# Reading a minibinder interface, side chain by side chain

A lone tyrosine is the only aromatic residue in this binding site, surrounded by aliphatic and polar side chains, several of them acidic. It belongs to our target, a cytidylate kinase-like family protein from Bacillota. A 63-residue minibinder meets the site mainly through two helices.

Target sequence: MKLVITMSRRYGTGASIIAQQLSERIGIPVYDKVNVEQELYKNIYESEVEVIRELAEKPCIILGRCASEILKDRKNVFNIYVCADKEDRIKRIMEKDSITYEEAKEKVERTDEERALYYHEHTGKAWGDVNNYHMILNTSDLGVENCADILMRYFEKMEYI

Starting binder: GQTLQELIVDTLRMTLEVAHGDKALIKKSLYTVFAVTNDQELTEEQRYQKLKAYFDELEAMGQ

In silico complex, binder last:
């Protein structure tokens, strides 16, 4: 089956780790978003939409902005939103970037706000609204490895892989 | 020196400068960035060198 997985995620959830584990276990590529400033991104958005639609003609995992909306007309797309308790996300970013609690908190809040604004600007929908996704996973209680296991079992059960 | 992230930004900026609205070139650059940055068989240094070669090609187009 031509499974395409999209992952939207709050900052600091470990979603990229989940995506990497799925990629290794299924044998499909991960495409992470290009991290550029908003002004540059506005100038490339339409071309990025076209690239995402073309990459999604083959099995893959796409991390980042609006992929679920860009591909909403496709049948073989599974849309995931990854979240976690805010304190756990702050702690992960503190450790990842070797910064203080206050610095990590600011980075988490700013990044989530930027993602929400970007998503709403390009889709008209609220980022993280439960109705935008097929599955929502909270990594705080489940853990990133168990999230990957849950997804693998579901995809196997459904014969998507 | 220049980081891979800085080179990505510079590559996309150079693309916009030389493309003059040519969507095919913008898409080619996006494909290149996606392919290079997500190639699991490359080290970060190898990714940098590969993207740098592409950047040099773009820069030559603008001359």
């Amino acid at each position: 089956m031509k499974l395409v997985i999209t992952m939207s995620r709050r900052y600091g959830t470990g979603a990229s780790i989940i995506a990497q584990q799925l990629s290794e276990r299924i044998g499909i590529p991960v495409y992470d978003k290009v991290n550029v400033e908003q002004e540059l991104y506005k100038n490339i958005y339409e071309s990025e939409v076209e690239v995402i639609r073309e990459l999604a003609e083959k099995p893959c995992i796409i991390l980042g902005r609006c992929a679920s909306e860009i591909l909403k007309d496709r049948k073989n797309v599974f849309n995931i939103y990854v979240c976690a308790d805010k304190e756990d996300r702050i702690k992960r970013i503190m450790e990842k970037d070797s910064i203080t609690y206050e610095e990590a908190k600011e980075k988490v809040e700013r990044t989530d706000e930027e993602r929400a604004l970007y998503y709403h600007e390009h889709t008209g929908k609220a980022w993280g609204d439960v109705n935008n996704y097929h599955m929502i996973l909270n990594t705080s209680d489940l853990g990133v490895e168990n999230c990957a296991d849950i997804l693998m079992r579901y995809f196997e059960k459904m014969e998507y892989i | 020196g220049q980081t891979l992230q800085e080179l990505i930004v510079d590559t996309l900026r150079m693309t916009l400068e030389v493309a003059h609205g040519d969507k095919a070139l913008i898409k080619k650059s996006l494909y290149t960035v996606f392919a290079v940055t997500n190639d699991q068989e490359l080290t970060e240094e190898q990714r940098y060198q590969k993207l740098k070669a592409y950047f040099d090609e773009l820069e030559a187009m603008g001359q």

All structures and binding outcomes here come from computation, and none is measured. Each step edits the current lead, the best design so far, and edits always name binder residues.

## The target's loop and neighboring helix

Step 1. Binder V9 only grazes target N35, V36 and L40. Should V9->N be considered a predicted gain-of-binding variant?

Result: No, predicted binding is neutral, and V9 stays. The asparagine hydrogen-bonds to the backbone of target E37, perhaps merely offsetting contacts lost elsewhere.

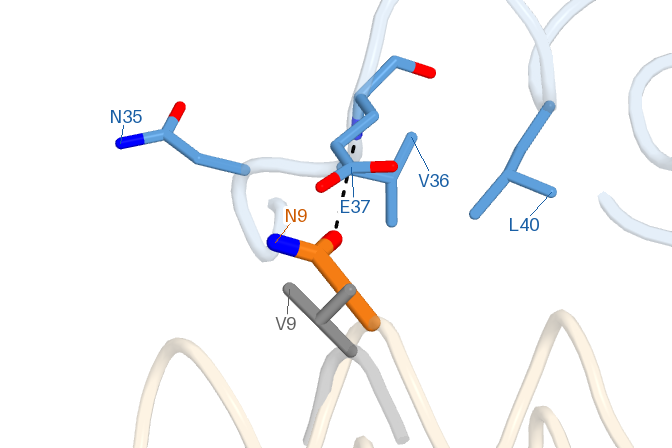
V9->N near target N35, E37 and L40, with the old side chain gray, the new one orange and target residues blue. These views use one predicted model apiece and draw its polar contacts as dashes; the text follows the consensus of the predictions, so the two can differ.

Step 2. Binder A35 has no lasting contact with the target. Would you expect A35->K to loosen the binder's hold?

Result: No, the modelled hold tightens, and K35 joins the current lead. Lysine lies against target Y31 and hydrogen-bonds to it, so its longer reach probably helps here.

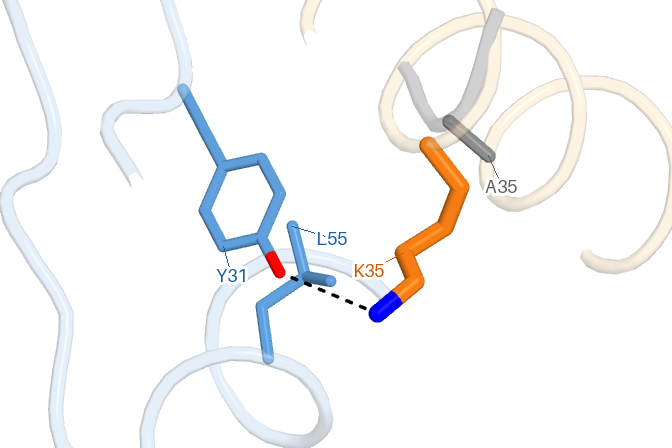
A35->K beside target Y31 and L55.

Step 3. Binder F34 rests against target E48, V51 and L55. Would F34->Y help or hurt the predicted interaction?

Result: Help, the prediction says, and Y34 is kept. It retains those contacts, adds target Y31, K33 and V34, and hydrogen-bonds to E48. Tyrosine seems to suit this mixed pocket, offering a ring to the nonpolar walls and a hydroxyl to the carboxylate.

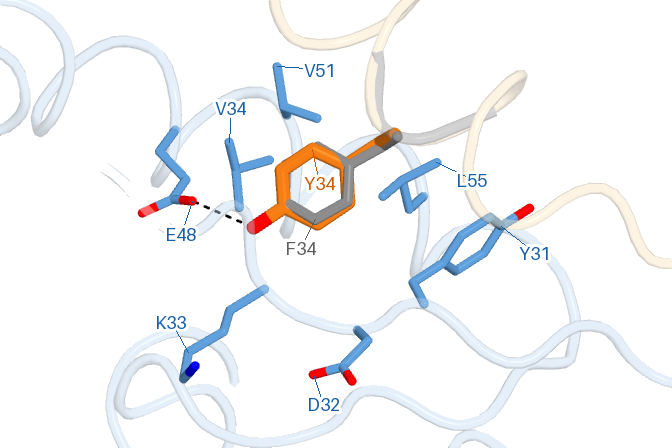
F34->Y among target Y31, K33, E48 and V51.

Step 4. Binder Y34 now spans the pocket from target Y31 to E48. Does Y34->M reduce the computed affinity?

Result: Yes, computed affinity seems to decrease, so Y34 stays. Methionine touches only target V34 and L55, suggesting that a flexible chain cannot replace the ring and hydroxyl.

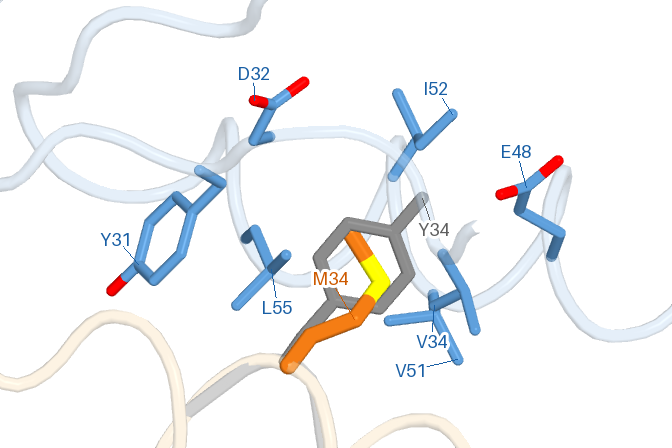
Y34->M among target Y31, V34, E48 and L55.

Step 5. Binder Q5 hydrogen-bonds to the backbone of target N35. Is predicted binding worse or better with Q5->L?

Result: Worse, as modelled, and Q5 stays. Leucine only brushes N35, and a greasy side chain may be a poor match for this polar spot.

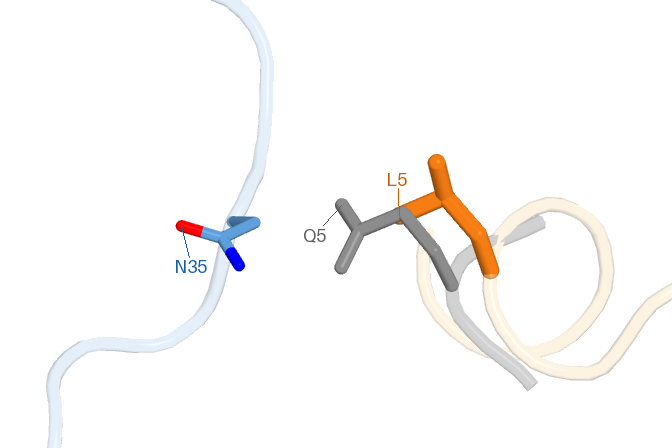
Q5->L beside target N35.

## The pocket and its rim

Step 6. Binder R13 forms a salt bridge with target E37, binder Y34 bonds to target E48, and binder Q40 to target Q20 and S23. If we swap in R13->K/Y34->F/Q40->K, does the modelled hold change?

Result: Yes, the binder is predicted to hold on far less well, and the edits are dropped. The links to E37, E48 and Q20 disappear. These polar losses probably add up, though no single edit can be blamed.

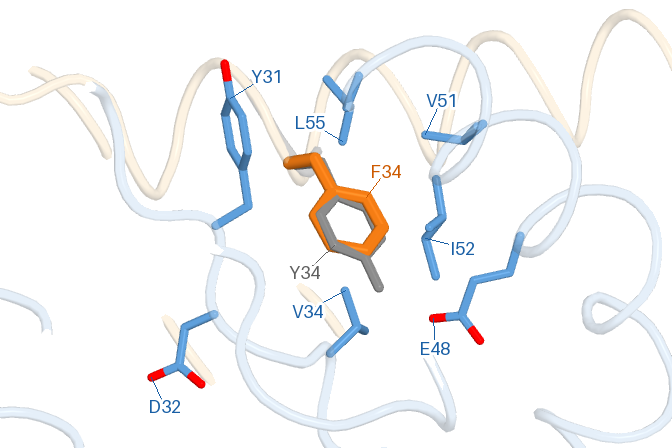
Y34->F among target Y31, E48, V51 and L55.

Step 7. Binder I8 grazes target V34, binder Y34 bonds to target E48, and binder N38 touches target Y31 and bonds to the D32 backbone. Should I8->W/Y34->F/N38->Y count as a predicted gain of binding?

Result: No, predicted binding falls sharply, and the current lead stands. The new rings at 8 and 38 add contacts, but hydrogen bonds to target E48 and N35 vanish. Extra bulk apparently fails to compensate.

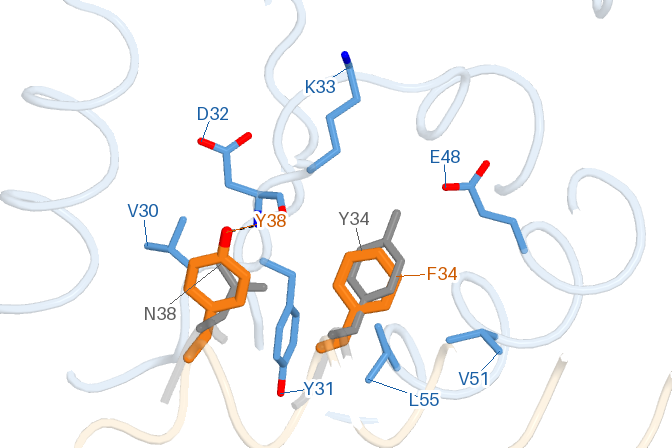
Y34->F/N38->Y near target V30, Y31, D32 and E48.

Step 8. Binder Q40, in a loop, hydrogen-bonds to target Q20 and S23. Would you expect Q40->N to loosen the hold?

Result: No, the predicted hold is about the same, and Q40 stays. The shorter amide loses both bonds and hardly reaches Q20, so these peripheral bonds may be worth little.

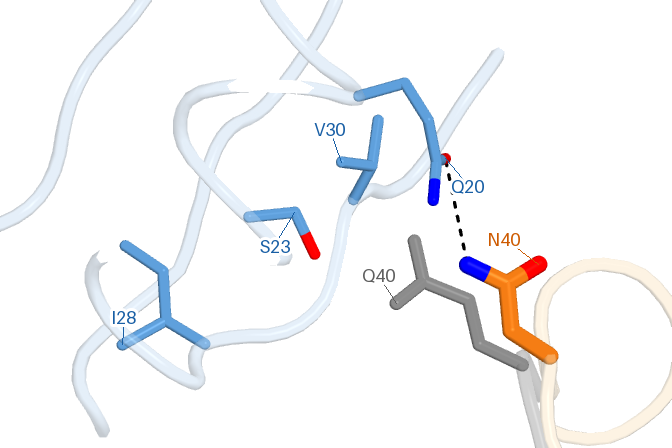
Q40->N near target Q20 and S23.

Step 9. Binder Q5 bonds to the target's N35 backbone, while binder Y34 fills the pocket beside target E48. Would Q5->N/Y34->I help or hurt the modelled interaction?

Result: Hurt, by a large predicted margin, so neither is kept. Both hydrogen bonds go, and isoleucine touches only target Y31. An underfilled pocket is a likely contributor.

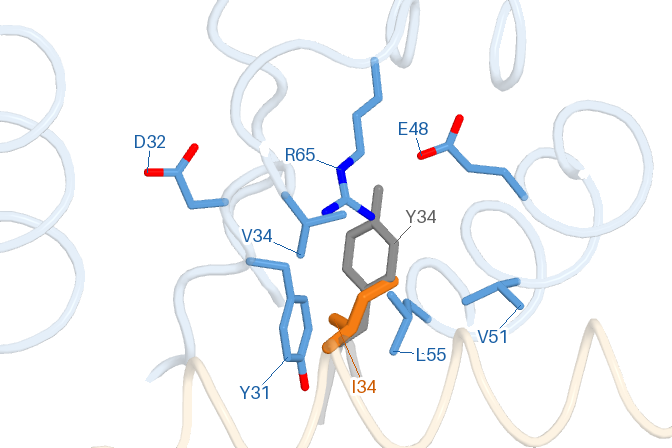
Y34->I among target Y31, E48, V51 and L55.

Step 10. Binder V33 sits against target V34. Does V33->L reduce the predicted affinity?

Result: No, predicted affinity seems steady, and V33 remains. Leucine meets the same valine, so its extra carbon appears to add little.

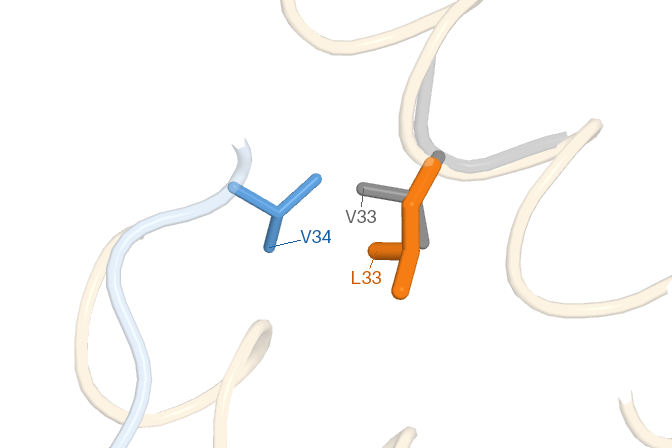
V33->L beside target V34.

## The target's helical face

Step 11. Binder L12, on the first helix, leans on target L40. Is computed binding worse or better with L12->A?

Result: Worse, by prediction, so L12 stays. Alanine scarcely reaches target V36 and L40, and probably buries too little nonpolar surface.

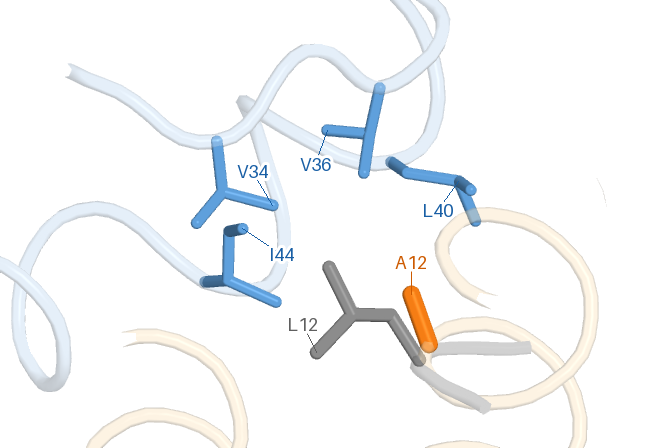
L12->A near target V36, L40 and I44.

Step 12. Binder I26 touches target I44 and S47, and the binder's own Y31 covers target V51, E54 and L55. If we swap in I26->V/Y31->M, is the binder expected to hold on differently?

Result: Yes, it is predicted to hold on better, and both edits enter the current lead. Each keeps the same partners, while binder K35 loses contact with target Y31. The contacts do not explain the gain.

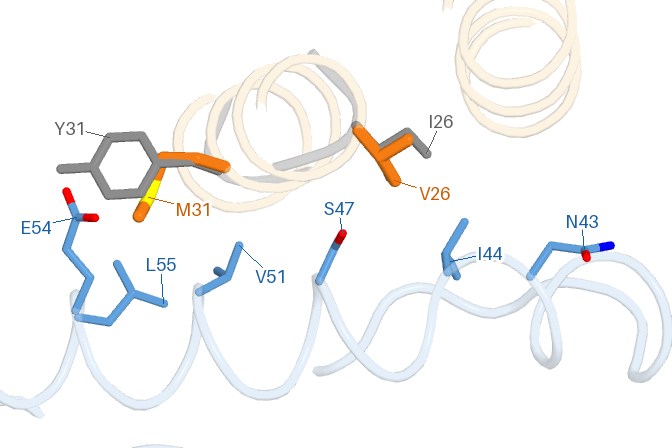
I26->V/Y31->M along target I44, S47, V51, E54 and L55.

Step 13. Binder I8 skims target V34. Binder V26 and L30 both meet target I44 and S47, with L30 also reaching target E48 and V51. Should I8->A/V26->I/L30->V be considered a predicted gain-of-binding variant?

Result: Yes, it gains predicted binding and becomes the current lead, restoring I26. Binder A8 settles against target V34 and binder L16 against target L40, while positions 26 and 30 release target S47. Smaller side chains at 8 and 30 may let the helices seat better, though the edits cannot be credited separately.

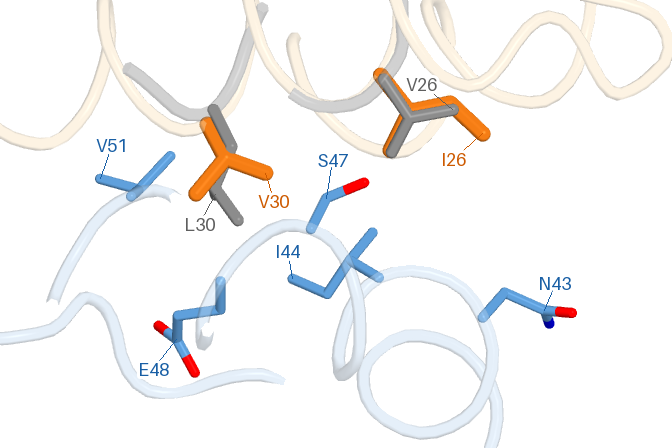
V26->I/L30->V along target I44, S47, E48 and V51.

## The binder's first helix and its neighbors

Step 14. Binder Q5 still bonds to the target's N35 backbone. Would you expect Q5->N alone to loosen the hold?

Result: No, the modelled hold is essentially unchanged, and Q5 stays. Asparagine only brushes target V34 and N35, so polarity may matter more than the bond itself. This also points toward Y34->I as the trouble in step 9, although the background differs.

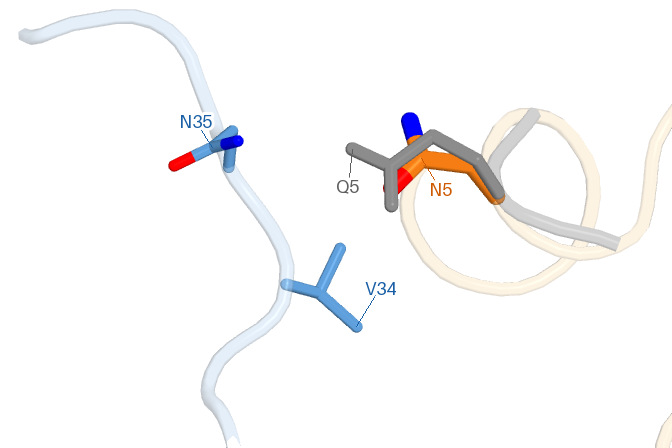
Q5->N beside target V34 and N35.

Step 15. Binder R13 pairs with target E37, binder I26 touches target I44, and binder N38 bonds to the target's D32 backbone. Would R13->W/I26->Q/N38->H help or hurt the predicted interaction?

Result: Hurt, in the prediction, and the current lead stands. Histidine preserves the backbone bond, but tryptophan gives up the salt bridge and glutamine leaves I44. Either loss could contribute.

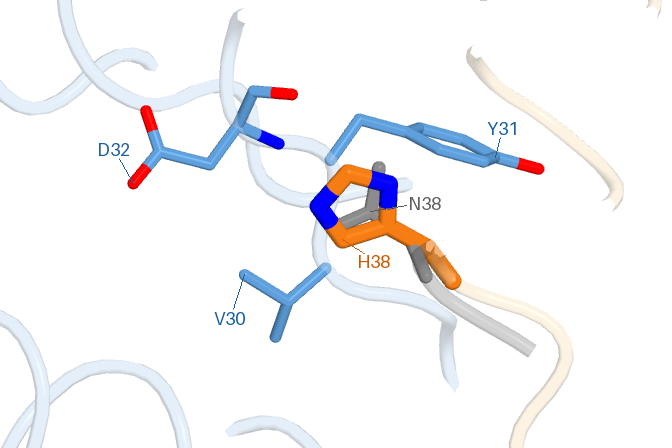
N38->H beside target V30, Y31 and D32.

Step 16. Binder L12 and R13 touch target L40, R13 also pairs with target E37, and binder K35 now rests on target L55. Does L12->F/R13->Y/K35->V reduce the computed affinity?

Result: No, computed affinity seems steady, and the edits are not adopted. Phenylalanine spreads over target V34, V36, L40 and I44, tyrosine hydrogen-bonds to E37, and valine makes little contact. Gains and losses may cancel.

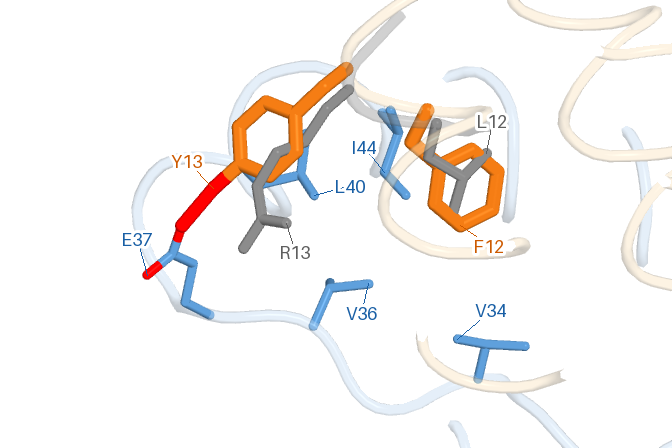
L12->F/R13->Y near target V34, V36, E37, L40 and I44.

Step 17. Binder L12 and I26 contact target L40 and I44, respectively. Is predicted binding worse or better with L12->N/I26->M?

Result: Worse, as computed, so neither is kept. Methionine still meets I44, but asparagine leaves L40, and binder Y34 loses its bond to target E48. This fits a need for nonpolar bulk at 12, without isolating it.

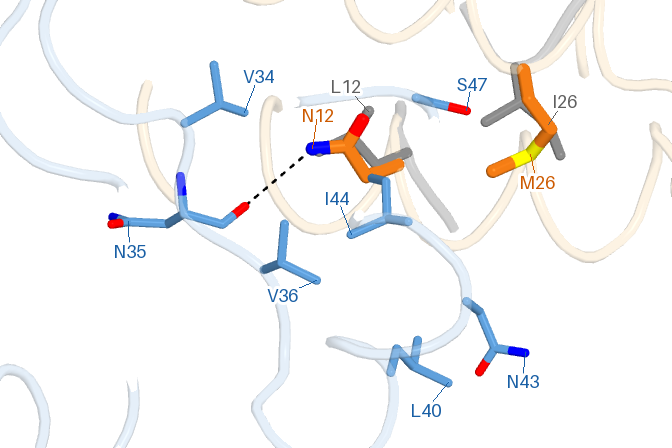
L12->N/I26->M near target V36, L40, I44 and S47.

## The whole interface

The best design comes from step 13 and is predicted to bind far better than the start. It carries I8->A/L30->V/Y31->M/F34->Y/A35->K.

Final binder: GQTLQELAVDTLRMTLEVAHGDKALIKKSVMTVYKVTNDQELTEEQRYQKLKAYFDELEAMGQ

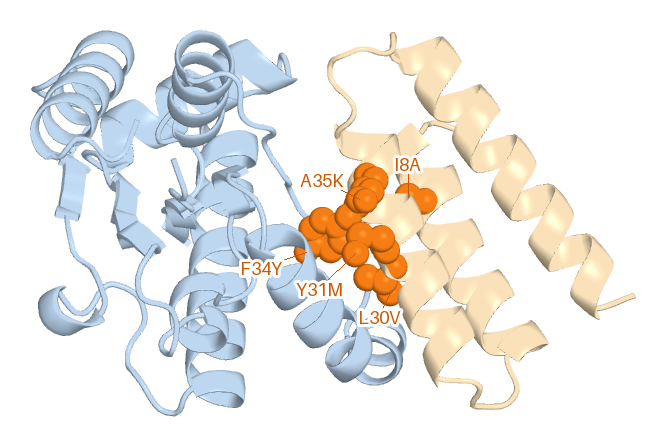
The final complex, with the target pale blue, the binder pale orange and side chains that differ from the start as orange spheres.

What does this target want? Above all, the predictions favor tyrosine at binder position 34, with its ring among target Y31, V51 and L55 and its hydroxyl at E48. They also favor a sizeable nonpolar residue at 12 against target L40, and an amide over leucine at 5. Lysine beats alanine at 35, although its hydrogen bond does not survive later edits.

Combined edits give less certain support to compact side chains at binder positions 8 and 30, methionine at 31, an aliphatic residue at 26, and a partner for target E37 at 13. Every residue tried at 38 keeps the bond to the target's D32 backbone, while positions 9, 33 and 40 tolerate the single edits tried.

The predictions argue against replacing binder Y34, making position 12 small or polar, and trading the bonds to target E37 and E48 for bulk alone.